Q: A tryptophan stands on a helix at this site, with greasy side chains and an aspartate further along. The target is a hemoglobin from Actinomycetota, possibly just one domain of it, and the binder is a 65-residue minibinder.

Target: MSDPTIYEFIGGGDTLRGLAEAHYRRCTTDPVLRQVFGTEPRPEHAVHLADWLGEVFGGPATYTEKHGGHEALLLHHAGKHITEDQRAAFVRAFAEAADEVGVPGDEHLRARLTSYLEWGTAIAKDVSQATPADISSTDPVPKWGWDEKDSPA

Starting binder: LDLEKLPEKTRKKLLNRANRLKKLFDYVEYDVEEDKDGDTLYYVNGYQLQGKYQHPLRYRVREKR

Modelled complex:
Amino acid sequence: MSDPTIYEFIGGGDTLRGLAEAHYRRCTTDPVLRQVFGTEPRPEHAVHLADWLGEVFGGPATYTEKHGGHEALLLHHAGKHITEDQRAAFVRAFAEAADEVGVPGDEHLRARLTSYLEWGTAIAKDVSQATPADISSTDPVPKWGWDEKDSPA
Amino acid sequence: LDLEKLPEKTRKKLLNRANRLKKLFDYVEYDVEEDKDGDTLYYVNGYQLQGKYQHPLRYRVREKR
């Protein structure tokens, strides 16, 4: 029997939807984050985040199949000029949402989730300073597992 | 791709983008192609080694013919 993916371990799509919903509520109410997300409810926003994270953590390829794939995610960020304060607030809100919905306190799991969020939001911030013409992505959604070093150099 | 042979503006843009990508990815690589209008398209690709060889982000610099 192989070890579970992070997706399987955390509880699959149902857990990720609850987490994304709790996170999105913080994104629309926090004074720093609402500069990017606004205060208008957008139910599809949480679903898209949940599907993205699911695919990243080893679940089904839902974001690729239904939401335009990796390119769409990157292009959504182009031109938004995300600040470091906004990026950091997003990561903090995610951790708070995970606590709210009862994501397991397993230290390794939480470290991997935080590690992905820090990396993924740093990319989003960098992309947000560029125009769509500067972005060219042909690659699949990145994958994130339990191991930090599992490929050759 | 020989960066020293590129026009200075193009080289500076590619290096600036590469320096940012090196902070985010395990490996950075350059690429070049020509489009059908004769423009040269230079790329800086970031590679993440987590799990597989992936370059989830390519930045492009277009140099018109």
């Amino acid at each position: 029997m192989s070890d579970p993916t992070i997706y399987e371990f955390i509880g699959g799509g149902d857990t990720l939807r609850g987490l994304a919903e709790a996170h999105y509520r913080r994104c629309t109410t926090d004074p720093v984050l609402r500069q990017v997300f606004g205060t208008e409810p957008r139910p599809e926003h949480a679903v898209h985040l949940a599907d993205w994270l699911g695919e990243v953590f080893g679940g089904p390829a839902t974001y690729t199949e239904k939401h335009g794939g990796h390119e769409a995610l990157l292009l959504h960020h182009a031109g938004k000029h995300i600040t470091e304060d906004q990026r950091a607030a997003f990561v903090r809100a995610f951790a708070e949402a995970a606590d709210e919905v009862g994501v397991p306190g397993d230290e390794h799991l939480r470290a991997r989730l935080t590690s992905y969020l820090e990396w993924g939001t740093a990319i989003a911030k960098d992309v947000s300073q560029a125009t769509p013409a500067d972005i060219s992505s042909t690659d699949p959604v990145p994958k994130w597992g339990w191991d930090e070093k599992d490929s050759p150099a | 791709l020989d960066l020293e042979k590129l026009p200075e503006k193009t080289r500076k843009k590619l290096l600036n983008r590469a320096n940012r990508l090196k902070k985010l990815f395990d490996y950075v690589e350059y690429d070049v192609e020509e489009d059908k209008d004769g423009d040269t398209l230079y790329y800086v690709n970031g590679y993440q080694l987590q799990g597989k060889y992936q370059h989830p982000l390519r930045y492009r610099v277009r140099e018109k013919r």

How do they meet?

A: Every structure and outcome here is predicted by computation, and none is measured. The binder's first helix lies against the target helix carrying that tryptophan, Trp119, along with Ala122, Ile123 and Asp126. Its third strand follows the target from Val127 to Ser137. Each design is compared with the incumbent, the best so far, beginning with this one.

Q: What happens with binder Arg17 to Phe?

A: It ranks far better and becomes the incumbent. Arg17, in the first helix, forms a salt bridge with target Asp134. Phe17 gives up the charge pairing but still rests against that residue. Elsewhere, binder Leu57 reaches target Ile123 and binder Arg20 gains a hydrogen bond to the Asp126 backbone, while some contacts with Trp119 fade. The salt bridge appears dispensable, and a rigid ring may seat the helix better than a flexible arginine.

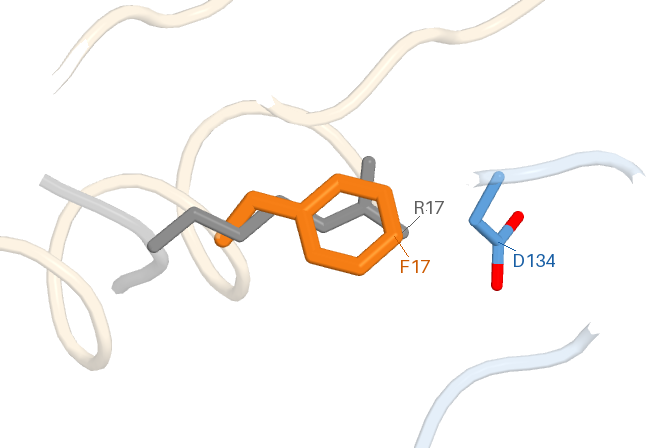
Arg17 to Phe beside target Asp134, with the old side chain gray, the new one orange and target residues blue. Here and below, any dashes link polar atoms that lie close in one sampled model; the text counts only contacts that most of the models share.

Q: And binder Lys52 to Trp?

A: That design ranks far worse. Lys52, in a loop, lies against target Lys149 and Asp150 and forms a salt bridge with the latter. With tryptophan there, the binder has no reliably predicted placement. A bulky neutral ring probably suits this charged stretch poorly.

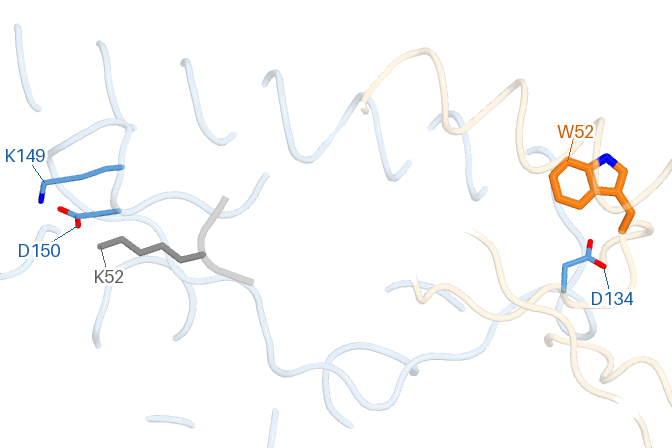
Lys52 to Trp, overlaid on the earlier pose, with target Asp134, Lys149 and Asp150.

Q: What about Leu24 to Tyr together with Arg58 to Gly in the binder?

A: The pair ranks far worse. Leu24, in the first helix, sits against target Ala122 and Asp126, and Arg58, in the third strand, hydrogen-bonds to Ser136. The variant's position on the target is uncertain. Tyrosine might crowd the helices and glycine might loosen the strand, but this design cannot separate the two.

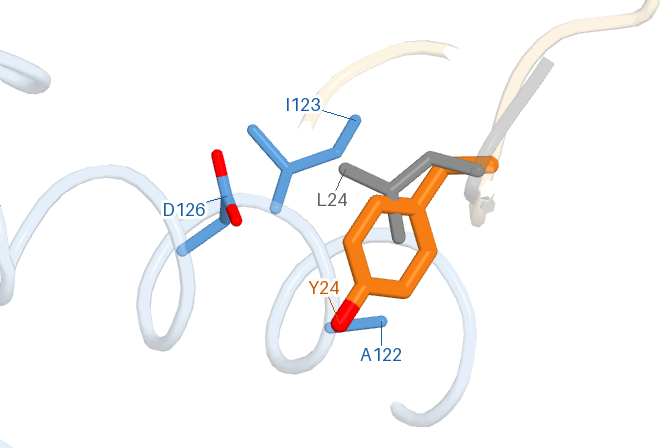
Leu24 to Tyr, overlaid on the earlier pose, with target Ala122, Ile123 and Asp126.

Q: How does binder Phe25 to Trp fare?

A: It too ranks far worse. Phe25, in the loop after the first helix, touches target Ile123 and Ala153, whereas Trp25 keeps only Ile123. The larger ring may fit awkwardly, though so small a change in contacts hardly explains so large a drop.

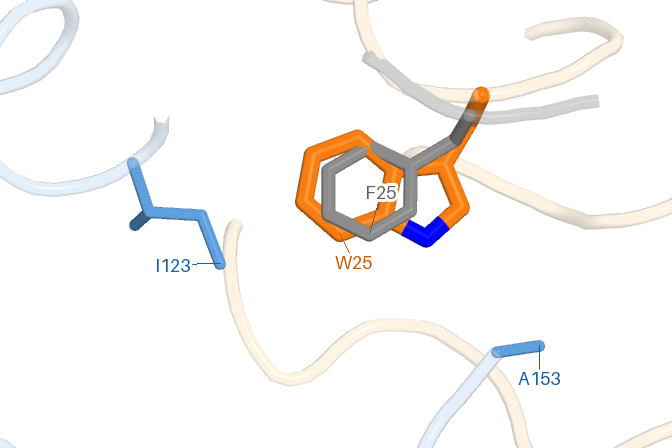
Phe25 to Trp beside target Ile123 and Ala153.

Q: Binder Arg20 to Thr?

A: The ranking is far worse. From the first helix, Arg20 lies along target Asp126, pairs with its charge and hydrogen-bonds to its backbone. The threonine variant settles into no dependable pose. Threonine is short and neutral, so it presumably cannot supply either the reach or the charge.

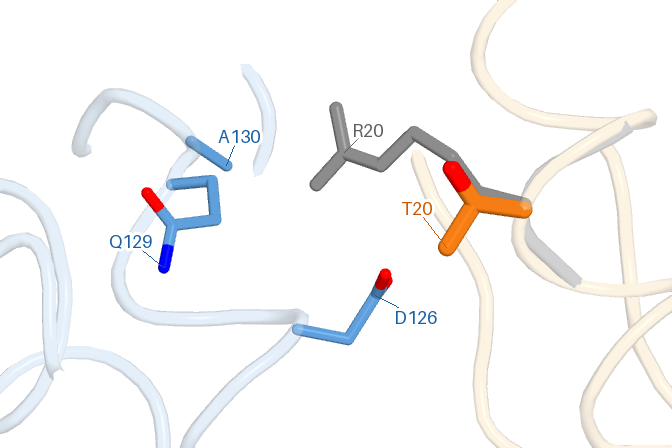
Arg20 to Thr, overlaid on the earlier pose, with target Asp126, Gln129 and Ala130.

Q: What does binder Leu57 to Tyr do?

A: It ranks far worse than the incumbent. Leu57, on the third strand, nestles against target Leu74, Ile123 and Val127. Tyrosine keeps those neighbors and adds a hydrogen bond to Asp126, but binder Leu24 loses Ala122 and binder Phe25 loses Ile123. The bigger side chain seems to disturb the surrounding hydrophobic fit, at a cost the new bond does not repay.

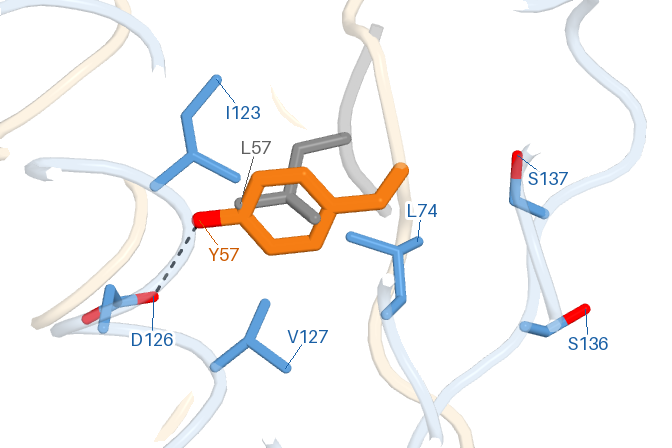
Leu57 to Tyr among target Leu74, Ile123, Asp126, Val127, Ser136 and Ser137.

Q: And binder Tyr59 to Ile?

A: This replacement ranks far worse. Tyr59, on the same strand, contacts target Val127, Ala130, Asp134 and Ile135, and it hydrogen-bonds to Asp126 and to the backbone there and at Val127. With isoleucine, the prediction cannot place the binder with any certainty. Isoleucine is hydrophobic but lacks the long ring and its hydroxyl, a likely reason.

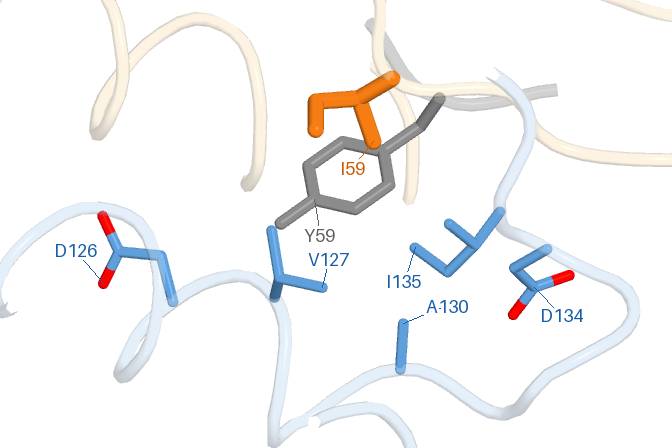
Tyr59 to Ile with target Asp126, Val127, Ala130, Asp134 and Ile135.

Q: What about binder Tyr59 to His?

A: Histidine also ranks far worse, and the pose is again unresolved. It has a ring and can hydrogen-bond, but it is shorter and more polar. Both replacements suggest that this spot needs tyrosine's combination of a broad surface and a polar tip that reaches target Asp126.

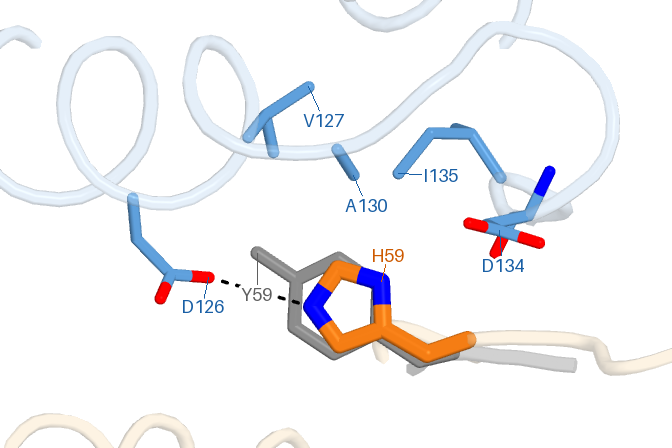
Tyr59 to His with target Asp126, Val127, Ala130, Asp134 and Ile135.

Q: How does binder Leu49 to Lys compare?

A: It ranks better, and Lys49 is carried forward. Neither residue at this second-strand position makes a lasting contact with the target, so contacts do not explain the gain. Lysine may simply suit an exposed position better than leucine does.

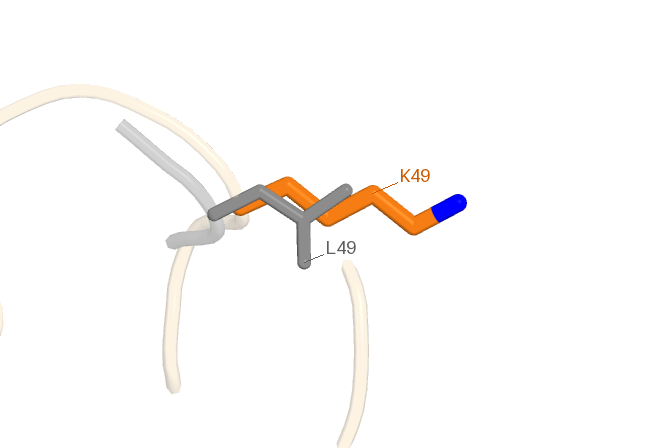
Leu49 to Lys, with no target residue close enough to be drawn.

Q: Binder Tyr43 to His, combined with Gln54 to Phe?

A: Together they rank worse. Position 43, on the second strand, only grazes target Ser136 with either side chain, and position 54, on the third, has no consistent target partner before or after. Binder Gln48 and His55 gain contact with target Pro152, and binder Leu24 with Ile123. None of that accounts for the decline, and neither replacement can be singled out.

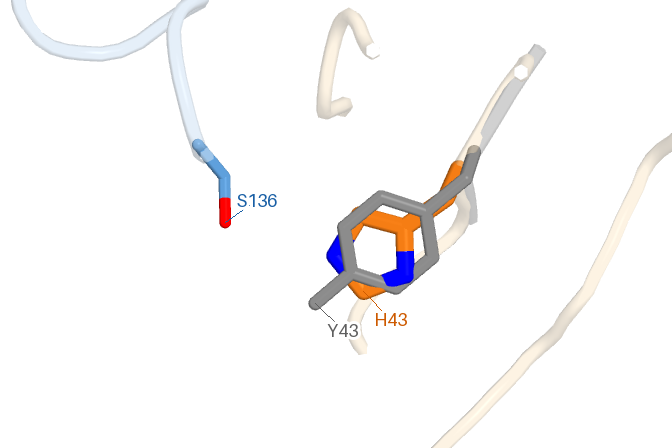
Tyr43 to His near target Ser136.

Q: What comes of binder Gln50 to Leu?

A: The design ranks worse. In this comparison, neither glutamine nor leucine holds a persistent target contact from this second-strand position. A polar side chain may be more comfortable there, but the contacts offer no explanation.

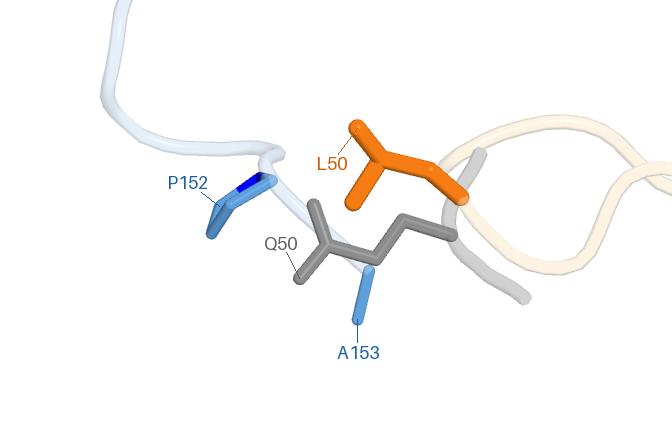
Gln50 to Leu near target Pro152 and Ala153.

Q: And binder Arg58 to Val?

A: Valine ranks far worse. Arg58 hydrogen-bonds to both the side chain and the backbone of target Ser136, and without it no trustworthy pose emerges. Valine generally suits strands, so the loss of a long polar side chain is the likelier cause. That would also fit the earlier design containing Gly58.

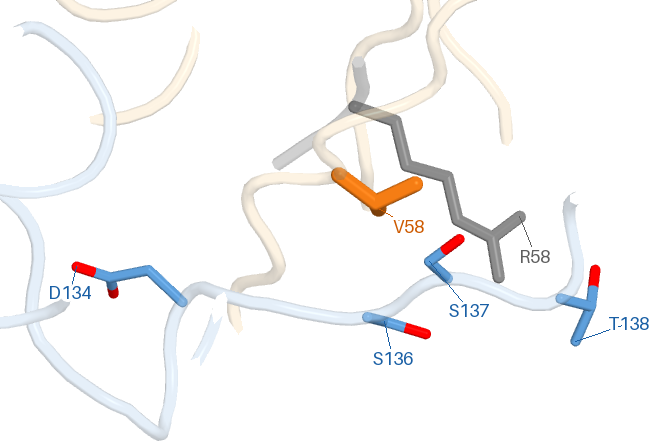
Arg58 to Val, overlaid on the earlier pose, with target Asp134, Ser136, Ser137 and Thr138.

Q: What about binder Leu24 to Phe?

A: It ranks far worse. The ring keeps target Ala122 and Asp126 and adds Ile123, while binder Tyr53 picks up Ser151 and Pro152. However, binder Phe25 loses Ile123, and binder Tyr59 loses its hydrogen bond to the Val127 backbone. An aromatic ring here may displace its neighbors, which could also apply to the earlier Tyr24.

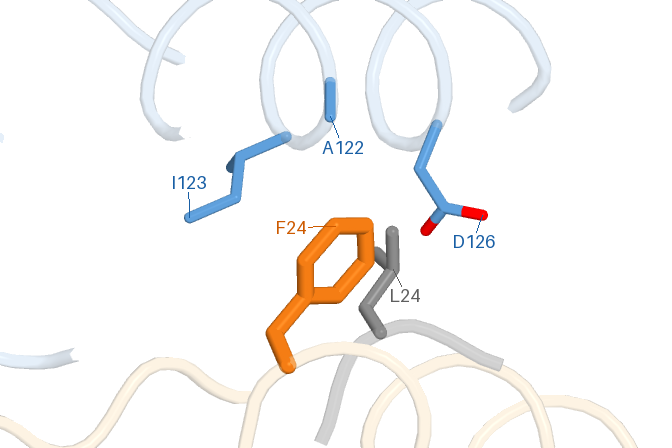
Leu24 to Phe against target Ala122, Ile123 and Asp126.

Q: How do binder Pro7 to Lys and Pro56 to Ser fare together?

A: They rank better, and both join the incumbent. Position 7, in a loop, has no regular target contact either way. Pro56, on the third strand, only brushes target His70 and Asp139, whereas Ser56 hydrogen-bonds to Asp139. Binder Leu24 also gains Ile123, Phe25 regains Trp119, and Lys49 forms a backbone hydrogen bond with target Asp150. Serine can donate hydrogen bonds where proline cannot, a plausible benefit, but the credit belongs to the pair.

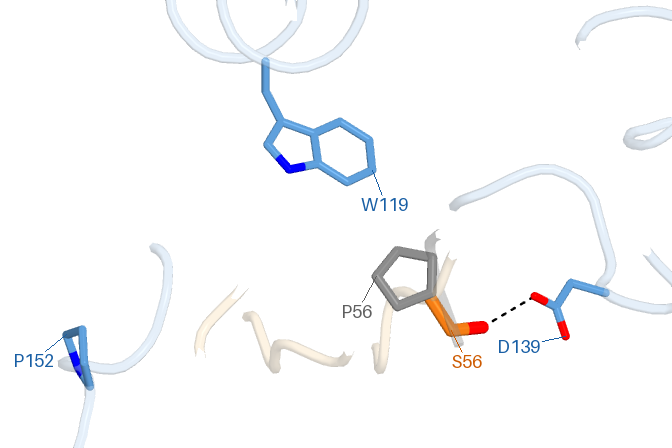
Pro56 to Ser with target Trp119, Asp139 and Pro152.

Q: Binder Leu24 to Ile?

A: It ranks about the same, so Leu24 stays. Both side chains lie against target Ala122, Ile123 and Asp126. Binder Gln48 gains a hydrogen bond to Trp119, while binder Leu57 loses Val127. The position seems to accept different branching as long as size and aliphatic character are kept.

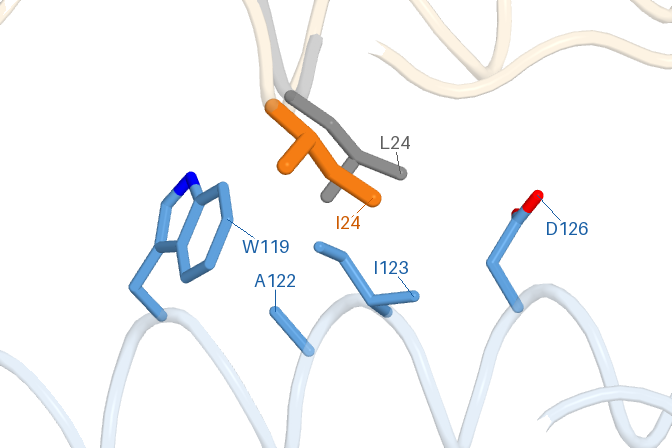
Leu24 to Ile with target Trp119, Ala122, Ile123 and Asp126.

Q: And binder Tyr53 to Glu?

A: The ranking is essentially level, and the incumbent keeps Tyr53. Either residue, on the third strand, leans against target Lys143, but glutamate shows no salt bridge with it. The backbone bond between binder Lys49 and target Asp150 is lost. Being near an opposite charge apparently brings no net benefit here.

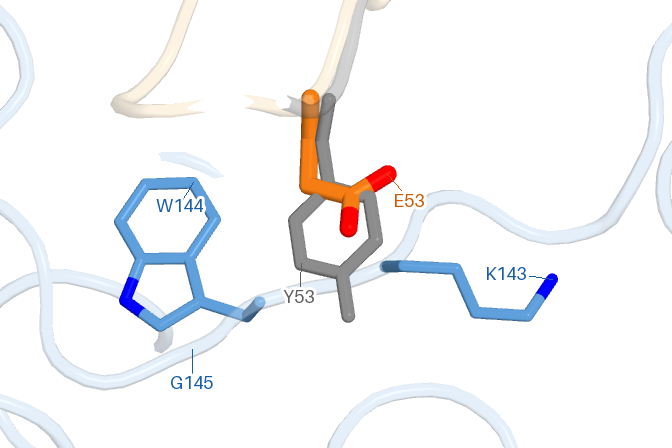
Tyr53 to Glu near target Lys143, Trp144 and Gly145.

Q: Which design is best overall?

A: The one combining Pro7 to Lys, Arg17 to Phe, Leu49 to Lys and Pro56 to Ser. It ranks far better than the start, and its interface is predicted with confidence.

Final binder: LDLEKLKEKTRKKLLNFANRLKKLFDYVEYDVEEDKDGDTLYYVNGYQKQGKYQHSLRYRVREKR

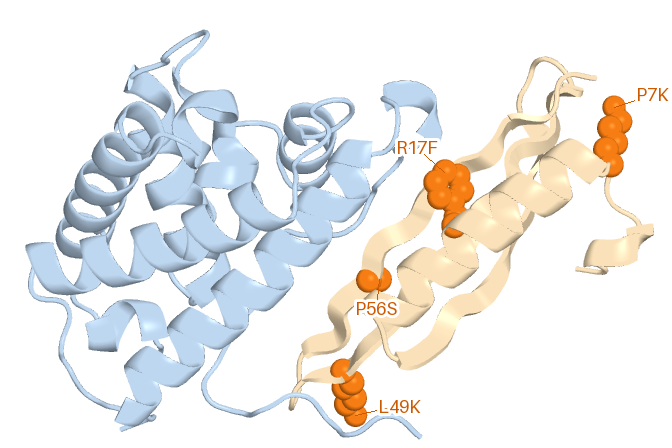
The whole final complex, with the target pale blue, the binder pale orange and side chains that differ from the start as orange spheres.

Q: What does this target want from a binder?

A: The predictions favor binder Arg20 and Tyr59 converging on target Asp126, one supplying a long positive side chain and the other a ring with a hydroxyl. Beside them, the target's hydrophobic patch of Leu74, Trp119, Ala122, Ile123 and Val127 is best covered by Leu or Ile at binder position 24, Phe at 25 and Leu at 57.

Along the target's loops, they favor binder Arg58 bonding to Ser136 and Lys52 near the acidic stretch, with Phe rather than Arg at 17 beside Asp134. Binder Ser56 bonds to Asp139, though it is tested only alongside Lys7, and Arg60 holds the target backbone from Ala133 to Ile135 but is never varied. Polar residues are preferred to leucine at binder positions 49 and 50.

The changes to avoid are larger rings at binder positions 24, 25, 52 and 57, and shorter side chains at 20, 58 and 59. In these models, an added contact is worth little if it unsettles the fit of its neighbors.